The binder, a nanobody, covers a patch of bacterial hydroxymethylpyrimidine kinase where an acidic stretch of helix lies beside β-strands. Its CDR1 and CDR3 face the helix and a neighbouring loop, its framework runs along the strands, and CDR2 reaches both. All structures and binding effects here are computed, not measured.

Target sequence: MNGRILIIAGSDSGGGAGIQADIKTVTALGGYAATAITALTAQNTQGIFAVQPVTPHFIAEQARRVLSDIGADCIKIGMLHSVAVIETVADVLEELAGGIPLLLDPVMIAKDGTPLLDQAAIKTLKRRLLPRASLITPNLPEAEALTGLKIGHPEAMPEAANALLELGSSAVLLKGGHLPGHHLYDLLMMRDYKEIFQTQRISTPHTHGTGCTLASAVATGLAQKRLLLDAVRRAHAYVQEAIRTAPGYGQGQGPLNHTHTVSPLEA

Starting binder, the first baseline: QVQLQESGGGLVQPGGSLRLSCAASGDIRRFKYLGWYRQSPGKQRELVATISNPDDTLHVYSVKGRFTISRENAKNAWYLQMNSLKPEDTGVYYCHAIDFDGDHSWGQGTQVTVSS

Predicted complex (target, then binder):
Amino acid sequence: MNGRILIIAGSDSGGGAGIQADIKTVTALGGYAATAITALTAQNTQGIFAVQPVTPHFIAEQARRVLSDIGADCIKIGMLHSVAVIETVADVLEELAGGIPLLLDPVMIAKDGTPLLDQAAIKTLKRRLLPRASLITPNLPEAEALTGLKIGHPEAMPEAANALLELGSSAVLLKGGHLPGHHLYDLLMMRDYKEIFQTQRISTPHTHGTGCTLASAVATGLAQKRLLLDAVRRAHAYVQEAIRTAPGYGQGQGPLNHTHTVSPLEA
Amino acid sequence: QVQLQESGGGLVQPGGSLRLSCAASGDIRRFKYLGWYRQSPGKQRELVATISNPDDTLHVYSVKGRFTISRENAKNAWYLQMNSLKPEDTGVYYCHAIDFDGDHSWGQGTQVTVSS
Repeated sequence: MNGRILIIAGSDSGGGAGIQADIKTVTALGGYAATAITALTAQNTQGIFAVQPVTPHFIAEQARRVLSDIGADCIKIGMLHSVAVIETVADVLEELAGGIPLLLDPVMIAKDGTPLLDQAAIKTLKRRLLPRASLITPNLPEAEALTGLKIGHPEAMPEAANALLELGSSAVLLKGGHLPGHHLYDLLMMRDYKEIFQTQRISTPHTHGTGCTLASAVATGLAQKRLLLDAVRRAHAYVQEAIRTAPGYGQGQGPLNHTHTVSPLEA
Repeated sequence: QVQLQESGGGLVQPGGSLRLSCAASGDIRRFKYLGWYRQSPGKQRELVATISNPDDTLHVYSVKGRFTISRENAKNAWYLQMNSLKPEDTGVYYCHAIDFDGDHSWGQGTQVTVSS
């Protein structure tokens, strides 16, 4: 079974993040990716230079066309840029996607720390999408914004993850990459289960799209009917190799390698 | 200034067991998190297990089901029961605590060696 994923997120012209990373990840893991694009960005490895938002109506139309024909076995939500977009996406999912697992990557803070969502949009996200999520995948700044807790070390992660579960999600994958040190700690938590994943930090600037890639890899596993723990284990293994073998393109923070699971046709 | 002292390390064969103890010089209820870290040869210090107040535990995946953290507030001590030991568990084990102000305390370390 391939597994069908509808991705609702922004487009990265550099190909390293957004729906580009999502499609590459889903394909590399044997899934099928469809998209509803929320914004077009003009970006490369050194930054984002322009953004063209997609209207809420057109975002909804894309999602409706996919869900009414191709369908989805999992929905992955990335960057949503406004209250109106969040409300519209939530309405479409209530209408057409009842019973489909939702992975919410609550993108709200840019890599440089700049807020991407104001407080009204964060409140709307918490009210309309978070309680419906089968899994949320916040990083530490996002978890702090959602819970009000401070997370300065791995020991504090279970308290924050529990606070996120209390907001209504069925599971949390809390990404600890912002903690200092040579180890990365990610925490998977469900009502009656928790597990911390520890990996060694790879020293490289070529980590653009890591968050998108991890979330899409998990969503692919869910769409393929893997147990959540197995989907998360595979996703971590995929991302580690994608970082380790990154091609080094560009003068800034380069993209991951999405070909490491693929055998090209003979040239 | 609460002092932490590990004991219980040593040499053990694969499949064996050890119990590490951390003795604190003061009341451990002042700490929000009690835990154990280890440093394997050639690697950086890493979290092994933590226990919070109340008794909520977290074990890293590589030791889950084999190691168990516990505490005794009355004795100002906490423990790491290590079962089914593997050569990969070899390293220096440190007890660790974080108080409610976020200040970290470390023990001196105790050597655990798992070899055939």

Numbering is sequential along each chain and follows no antibody scheme.

## Mutant 1

K32N/D56Y/T57D scores far below the baseline and cannot be placed reliably on the target. In the baseline, binder Lys32 and Asp56 form salt bridges with target Glu159 and Lys194, and the backbone of binder Thr57 hydrogen-bonds to Lys194. Neutral residues at 32 and 56 cannot form these ion pairs, a plausible cause.

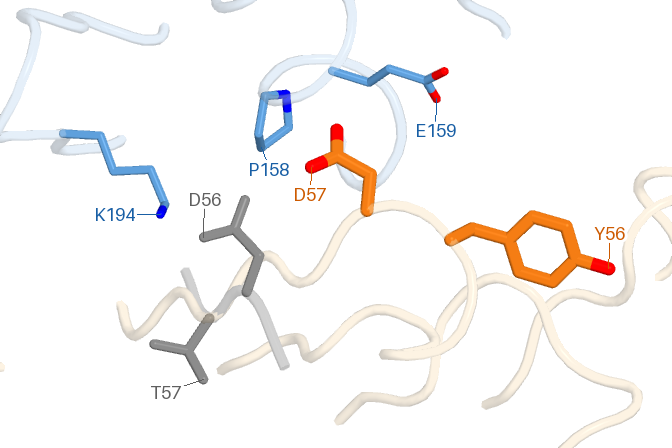
T57D and D56Y overlaid on the earlier pose near target Glu159 and Lys194, with old side chains gray, new ones orange and target residues blue. Throughout, dashed lines are the polar contacts of just the one model drawn; the text counts only contacts that most of the models share.

## Mutant 2

Y33L/T57V/I98M is predicted to diminish binding greatly, and its pose is uncertain. Binder Tyr33 (CDR1) and Ile98 (CDR3) both lie against target His153 and Glu155, and Tyr33 hydrogen-bonds to Glu159. Leucine has neither ring nor hydroxyl and methionine is more flexible, so this patch may fit less well.

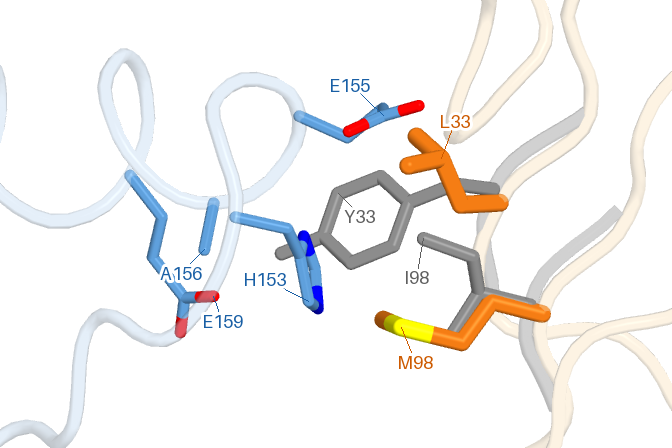
Y33L and I98M overlaid on the earlier pose, by target His153, Glu155 and Glu159.

## Mutant 3

T50L/T57N/L58M, all in CDR2, ranks far lower, with no dependable binding mode. Binder Thr50 rests against target Glu155, while binder Leu58 nestles among target Pro158, Lys194 and Ile196. A bulkier, nonpolar residue at 50 may crowd the glutamate, though any of the edits could be responsible.

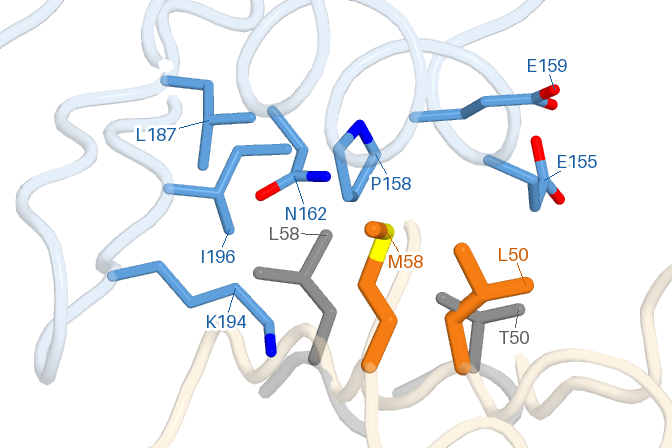
L58M and T50L overlaid on the earlier pose, near target Glu155, Pro158 and Ile196.

## Mutant 4

For Y33F/T50L/L58F, the predicted effect is strongly negative, and the docking is unreliable. Phenylalanine at binder position 33 lacks the hydroxyl that reached target Glu159. The other edits add bulk where the binder already meets target Glu155 and Pro158, perhaps more than there is room for.

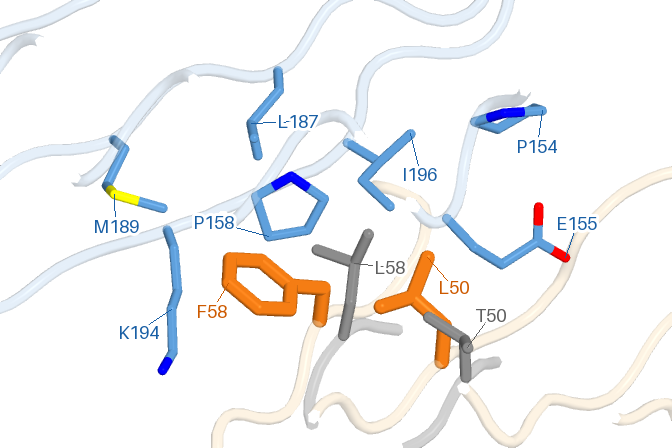
L58F and T50L beside target Glu155, Pro158 and Ile196.

## Mutant 5

K32N/Y33G/L58Q is far inferior by the score and finds no convincing pose. The CDR1 edits remove the charge and hydroxyl that engaged target Glu159, along with the ring against target His153. L58Q brings a polar amide to a largely hydrophobic contact. Each could plausibly contribute.

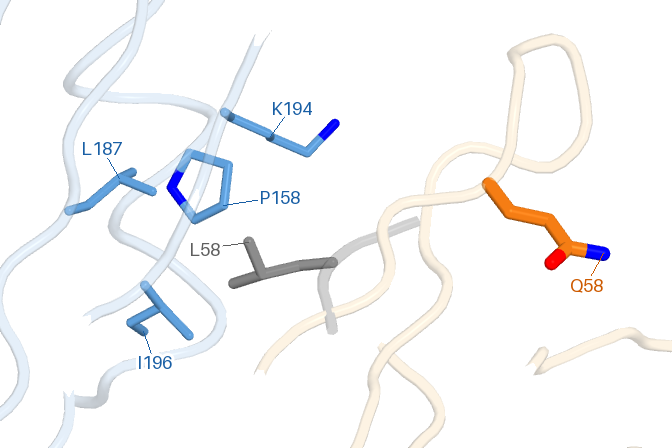
L58Q overlaid on the earlier pose, among target Pro158, Lys194 and Ile196.

## Mutant 6

P54K/D55S scores above the baseline and replaces it. Neither CDR2 position touches the target consistently before or after, and framework Tyr61 even loses its backbone hydrogen bond with target Ile196. The contacts do not explain the gain, which might come from altered loop shape or charge.

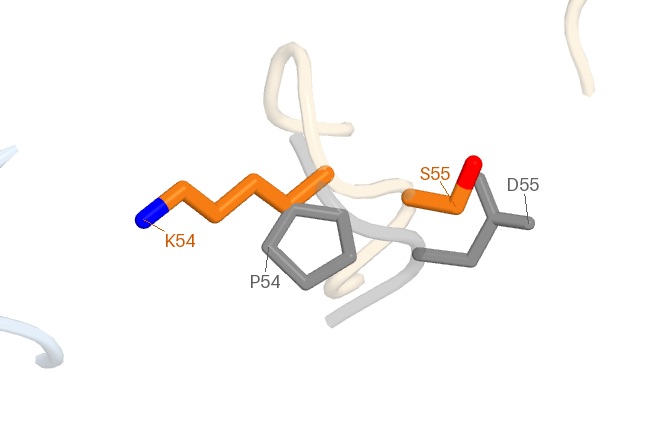
P54K and D55S, with no target residue close enough to draw.

## Mutant 7

T50H/L58W ranks far below the new baseline, with its placement unresolved. Rings replace binder Thr50, against target Glu155, and binder Leu58, against target Pro158 and Ile196. Both are much larger than the originals, so crowding is a reasonable guess.

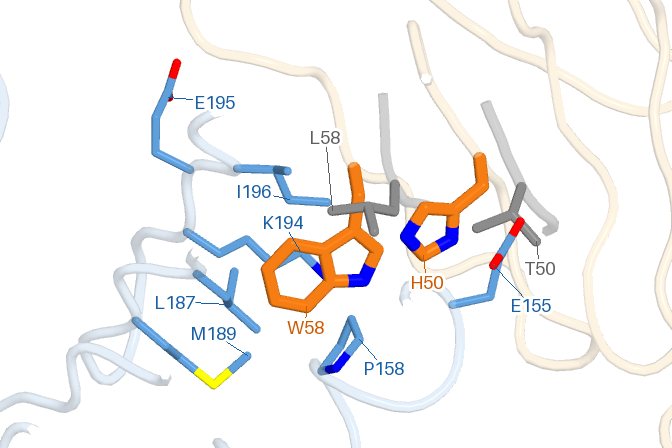
L58W and T50H near target Glu155, Pro158 and Ile196.

## Mutant 8

L34M/I98V is predicted to diminish binding sharply and yields no trustworthy complex. Binder Leu34 in CDR1 has no lasting target contact, and valine trims just one carbon from Ile98, which meets target His153 and Glu155. The contacts hardly account for so large a drop, and a change in loop support is possible.

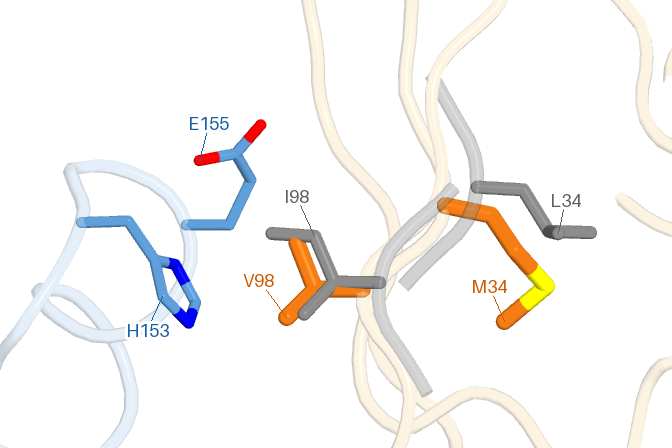
I98V and L34M, with target His153 and Glu155.

## Mutant 9

Y33F/I98P scores far below the baseline. Binder Phe33 keeps the tyrosine's packing against target His153, Glu155 and Ala156, but only touches Glu159, with no hydrogen bond. Binder Pro98 meets the same residues as isoleucine did. Elsewhere, binder His104 settles against His153, and binder Asp56 loses its salt bridge to target Lys194. The lost polar contacts, or proline's constraint on CDR3, may outweigh the retained packing.

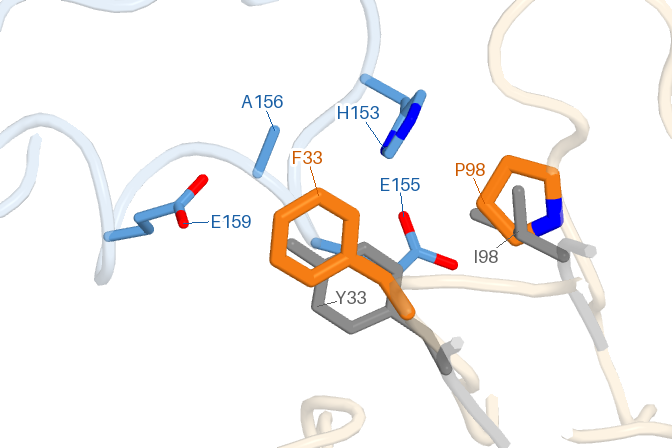
Y33F and I98P beside target His153, Glu155, Ala156 and Glu159.

## Mutant 10

N53D/H104Q is superior by the score and becomes the baseline. Binder position 53 in CDR2 stays clear of the target. In CDR3, His104 only grazed target His153, and glutamine makes no stable contact. No new interaction explains the improvement.

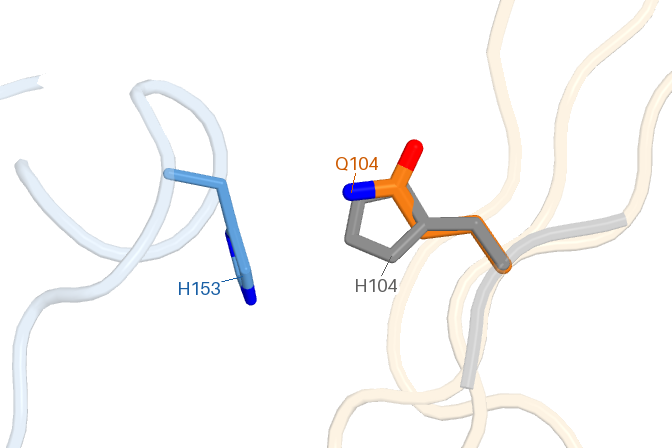
H104Q near target His153.

## Mutant 11

S52D/G102E/Q104H is predicted to boost binding and is carried forward. Binder Gly102 in CDR3 made no steady contact, whereas Glu102 hydrogen-bonds to target His153, a carboxylate being a good acceptor for an imidazole NH. Position 52 stays off the target, and the restored His104 again brushes His153. The new bond is an appealing explanation, but G102E is not tested alone.

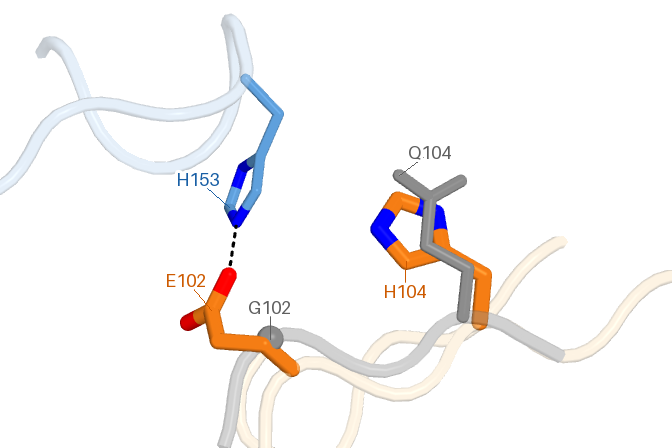
G102E and Q104H next to target His153.

## Mutant 12

The predicted effect of T50R/T57I is strongly negative, leaving the pose in doubt. Arginine might seem a natural partner for target Glu155, but binder Thr50 already lies against that residue and a long side chain may not fit. Binder Thr57 bonds to target Lys194 through its backbone, so isoleucine could matter indirectly.

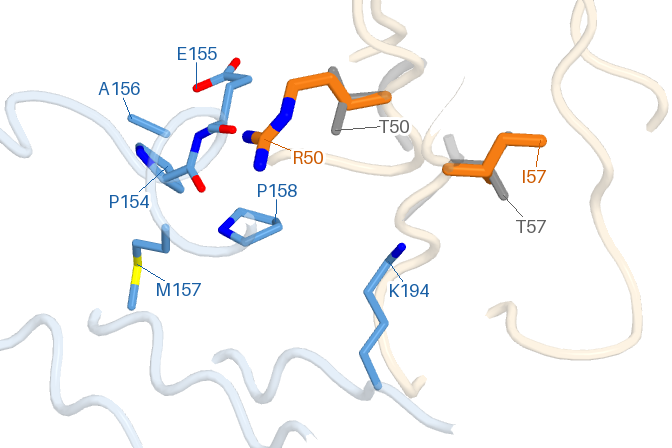
T50R and T57I overlaid on the earlier pose, near target Glu155 and Lys194.

## Mutant 13

Y33R/L58M/I98P ranks much lower than the baseline. Binder Arg33 still touches target Glu155 but trades the tyrosine's contacts with His153 and Ala156 for Pro158. Binder Met58 and Pro98 keep their predecessors' partners. Elsewhere, binder Lys32 loses its salt bridge to target Glu159, and framework Glu46 and Tyr61 stop packing against target Gln198 and Glu195, respectively. These scattered losses suggest that the whole binder sits less well.

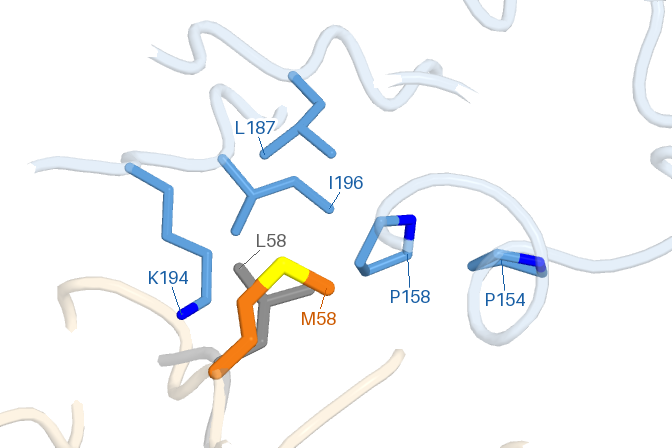
L58M among target Pro158, Lys194 and Ile196.

## Mutant 14

K32Y/T50S/I98L is markedly inferior by the score, with no credible docked arrangement. Tyrosine cannot reproduce the salt bridge from binder Lys32 to target Glu159. The milder edits shorten binder Thr50 and move the branch of Ile98, possibly loosening the fit around target Glu155.

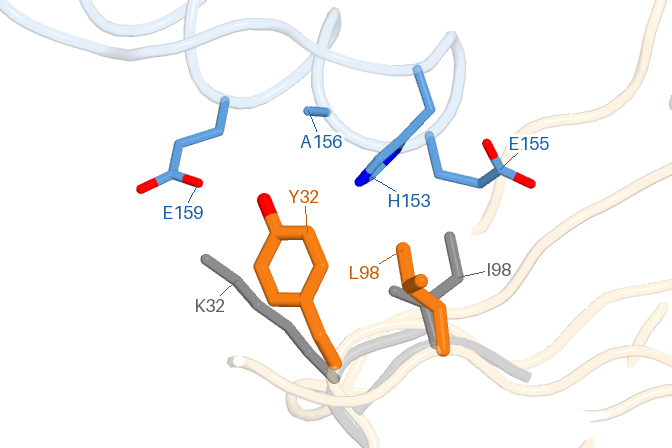
K32Y and I98L overlaid on the earlier pose, by target His153, Glu155 and Glu159.

## Mutant 15

K32R/E102D scores below the baseline. Binder Arg32 preserves the salt bridge to target Glu159, and binder Asp102 preserves the hydrogen bond to target His153. The contacts leave the decline unexplained, though side-chain reach or geometry may matter.

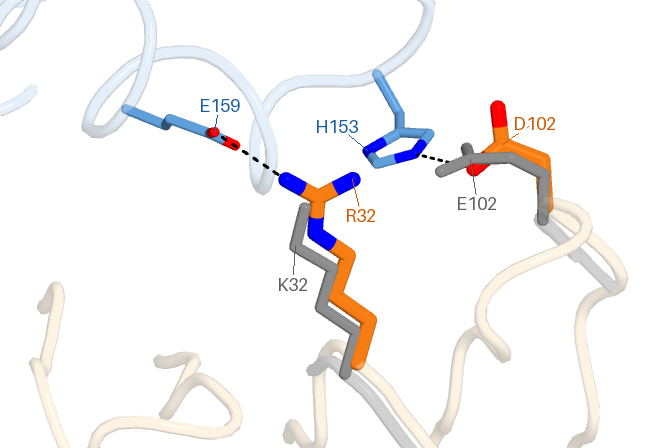
K32R and E102D with target Glu159 and His153.

## Mutant 16

L58Q/E102D is predicted to diminish binding severely, and no reliable pose emerges. Binder Asp102 could still bond to target His153 in mutant 15, so suspicion falls on L58Q. Its amide seems a poor substitute for leucine against target Pro158 and Ile196, though the edit is not isolated.

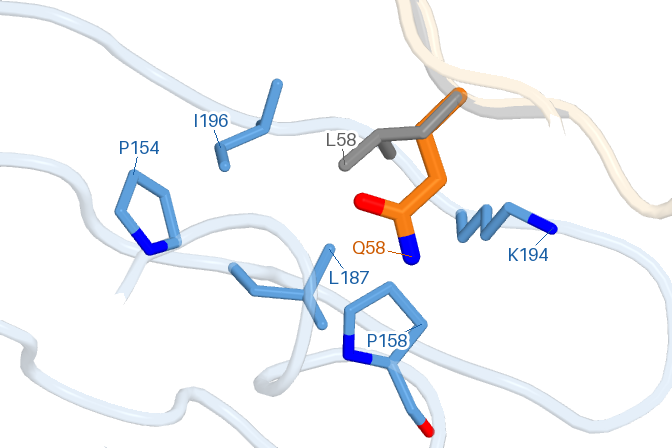
L58Q overlaid on the earlier pose, near target Pro158, Lys194 and Ile196.

## What this target wants from a binder

The best design is mutant 11, which differs from the start by S52D/N53D/P54K/D55S/G102E. It scores far above the start, and its interface is confidently predicted.

Final binder: QVQLQESGGGLVQPGGSLRLSCAASGDIRRFKYLGWYRQSPGKQRELVATIDDKSDTLHVYSVKGRFTISRENAKNAWYLQMNSLKPEDTGVYYCHAIDFDEDHSWGQGTQVTVSS

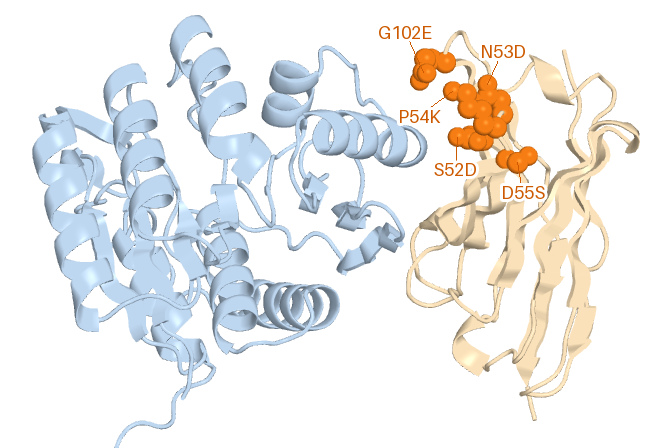
The whole final complex, with the target pale blue, the binder pale orange and side chains that differ from the start as orange spheres.

At the helix, the predictions favor surrounding target Glu155 with hydrogen bonds from binder Tyr37 and His96 and packing from Tyr33, a small Thr50 and a branched Ile98. Tyr33 also covers target His153 and Ala156, although its hydrogen bond to Glu159 is absent from the final model. Binder Lys32 supplies a positive charge for Glu159, and Glu102 an acceptor for His153.

At the strands, they favor an acidic binder Asp56 and the Thr57 backbone for target Lys194, with a medium-sized hydrophobic Leu58 against Pro158 and Ile196. The framework is never edited, so its preferences are untested. Binder residues 44–47 engage target His182, His183, Tyr185 and Gln198. Binder Val60, Tyr61 and Lys64 hold target residues 194–196, with Tyr61 also bonding to Arg233 and regaining its backbone bond to Ile196.

Every mutant that alters binder position 32, 33, 50, 56, 57, 58 or 98 ranks lower, even with conservative edits, though always in combination with other changes. The predictions therefore favor keeping these residues and avoiding lost salt bridges, bulk at 50, and large rings or polar groups at 58. The predicted gains come from the margins, at CDR2 positions 52–55 and around position 102 in CDR3.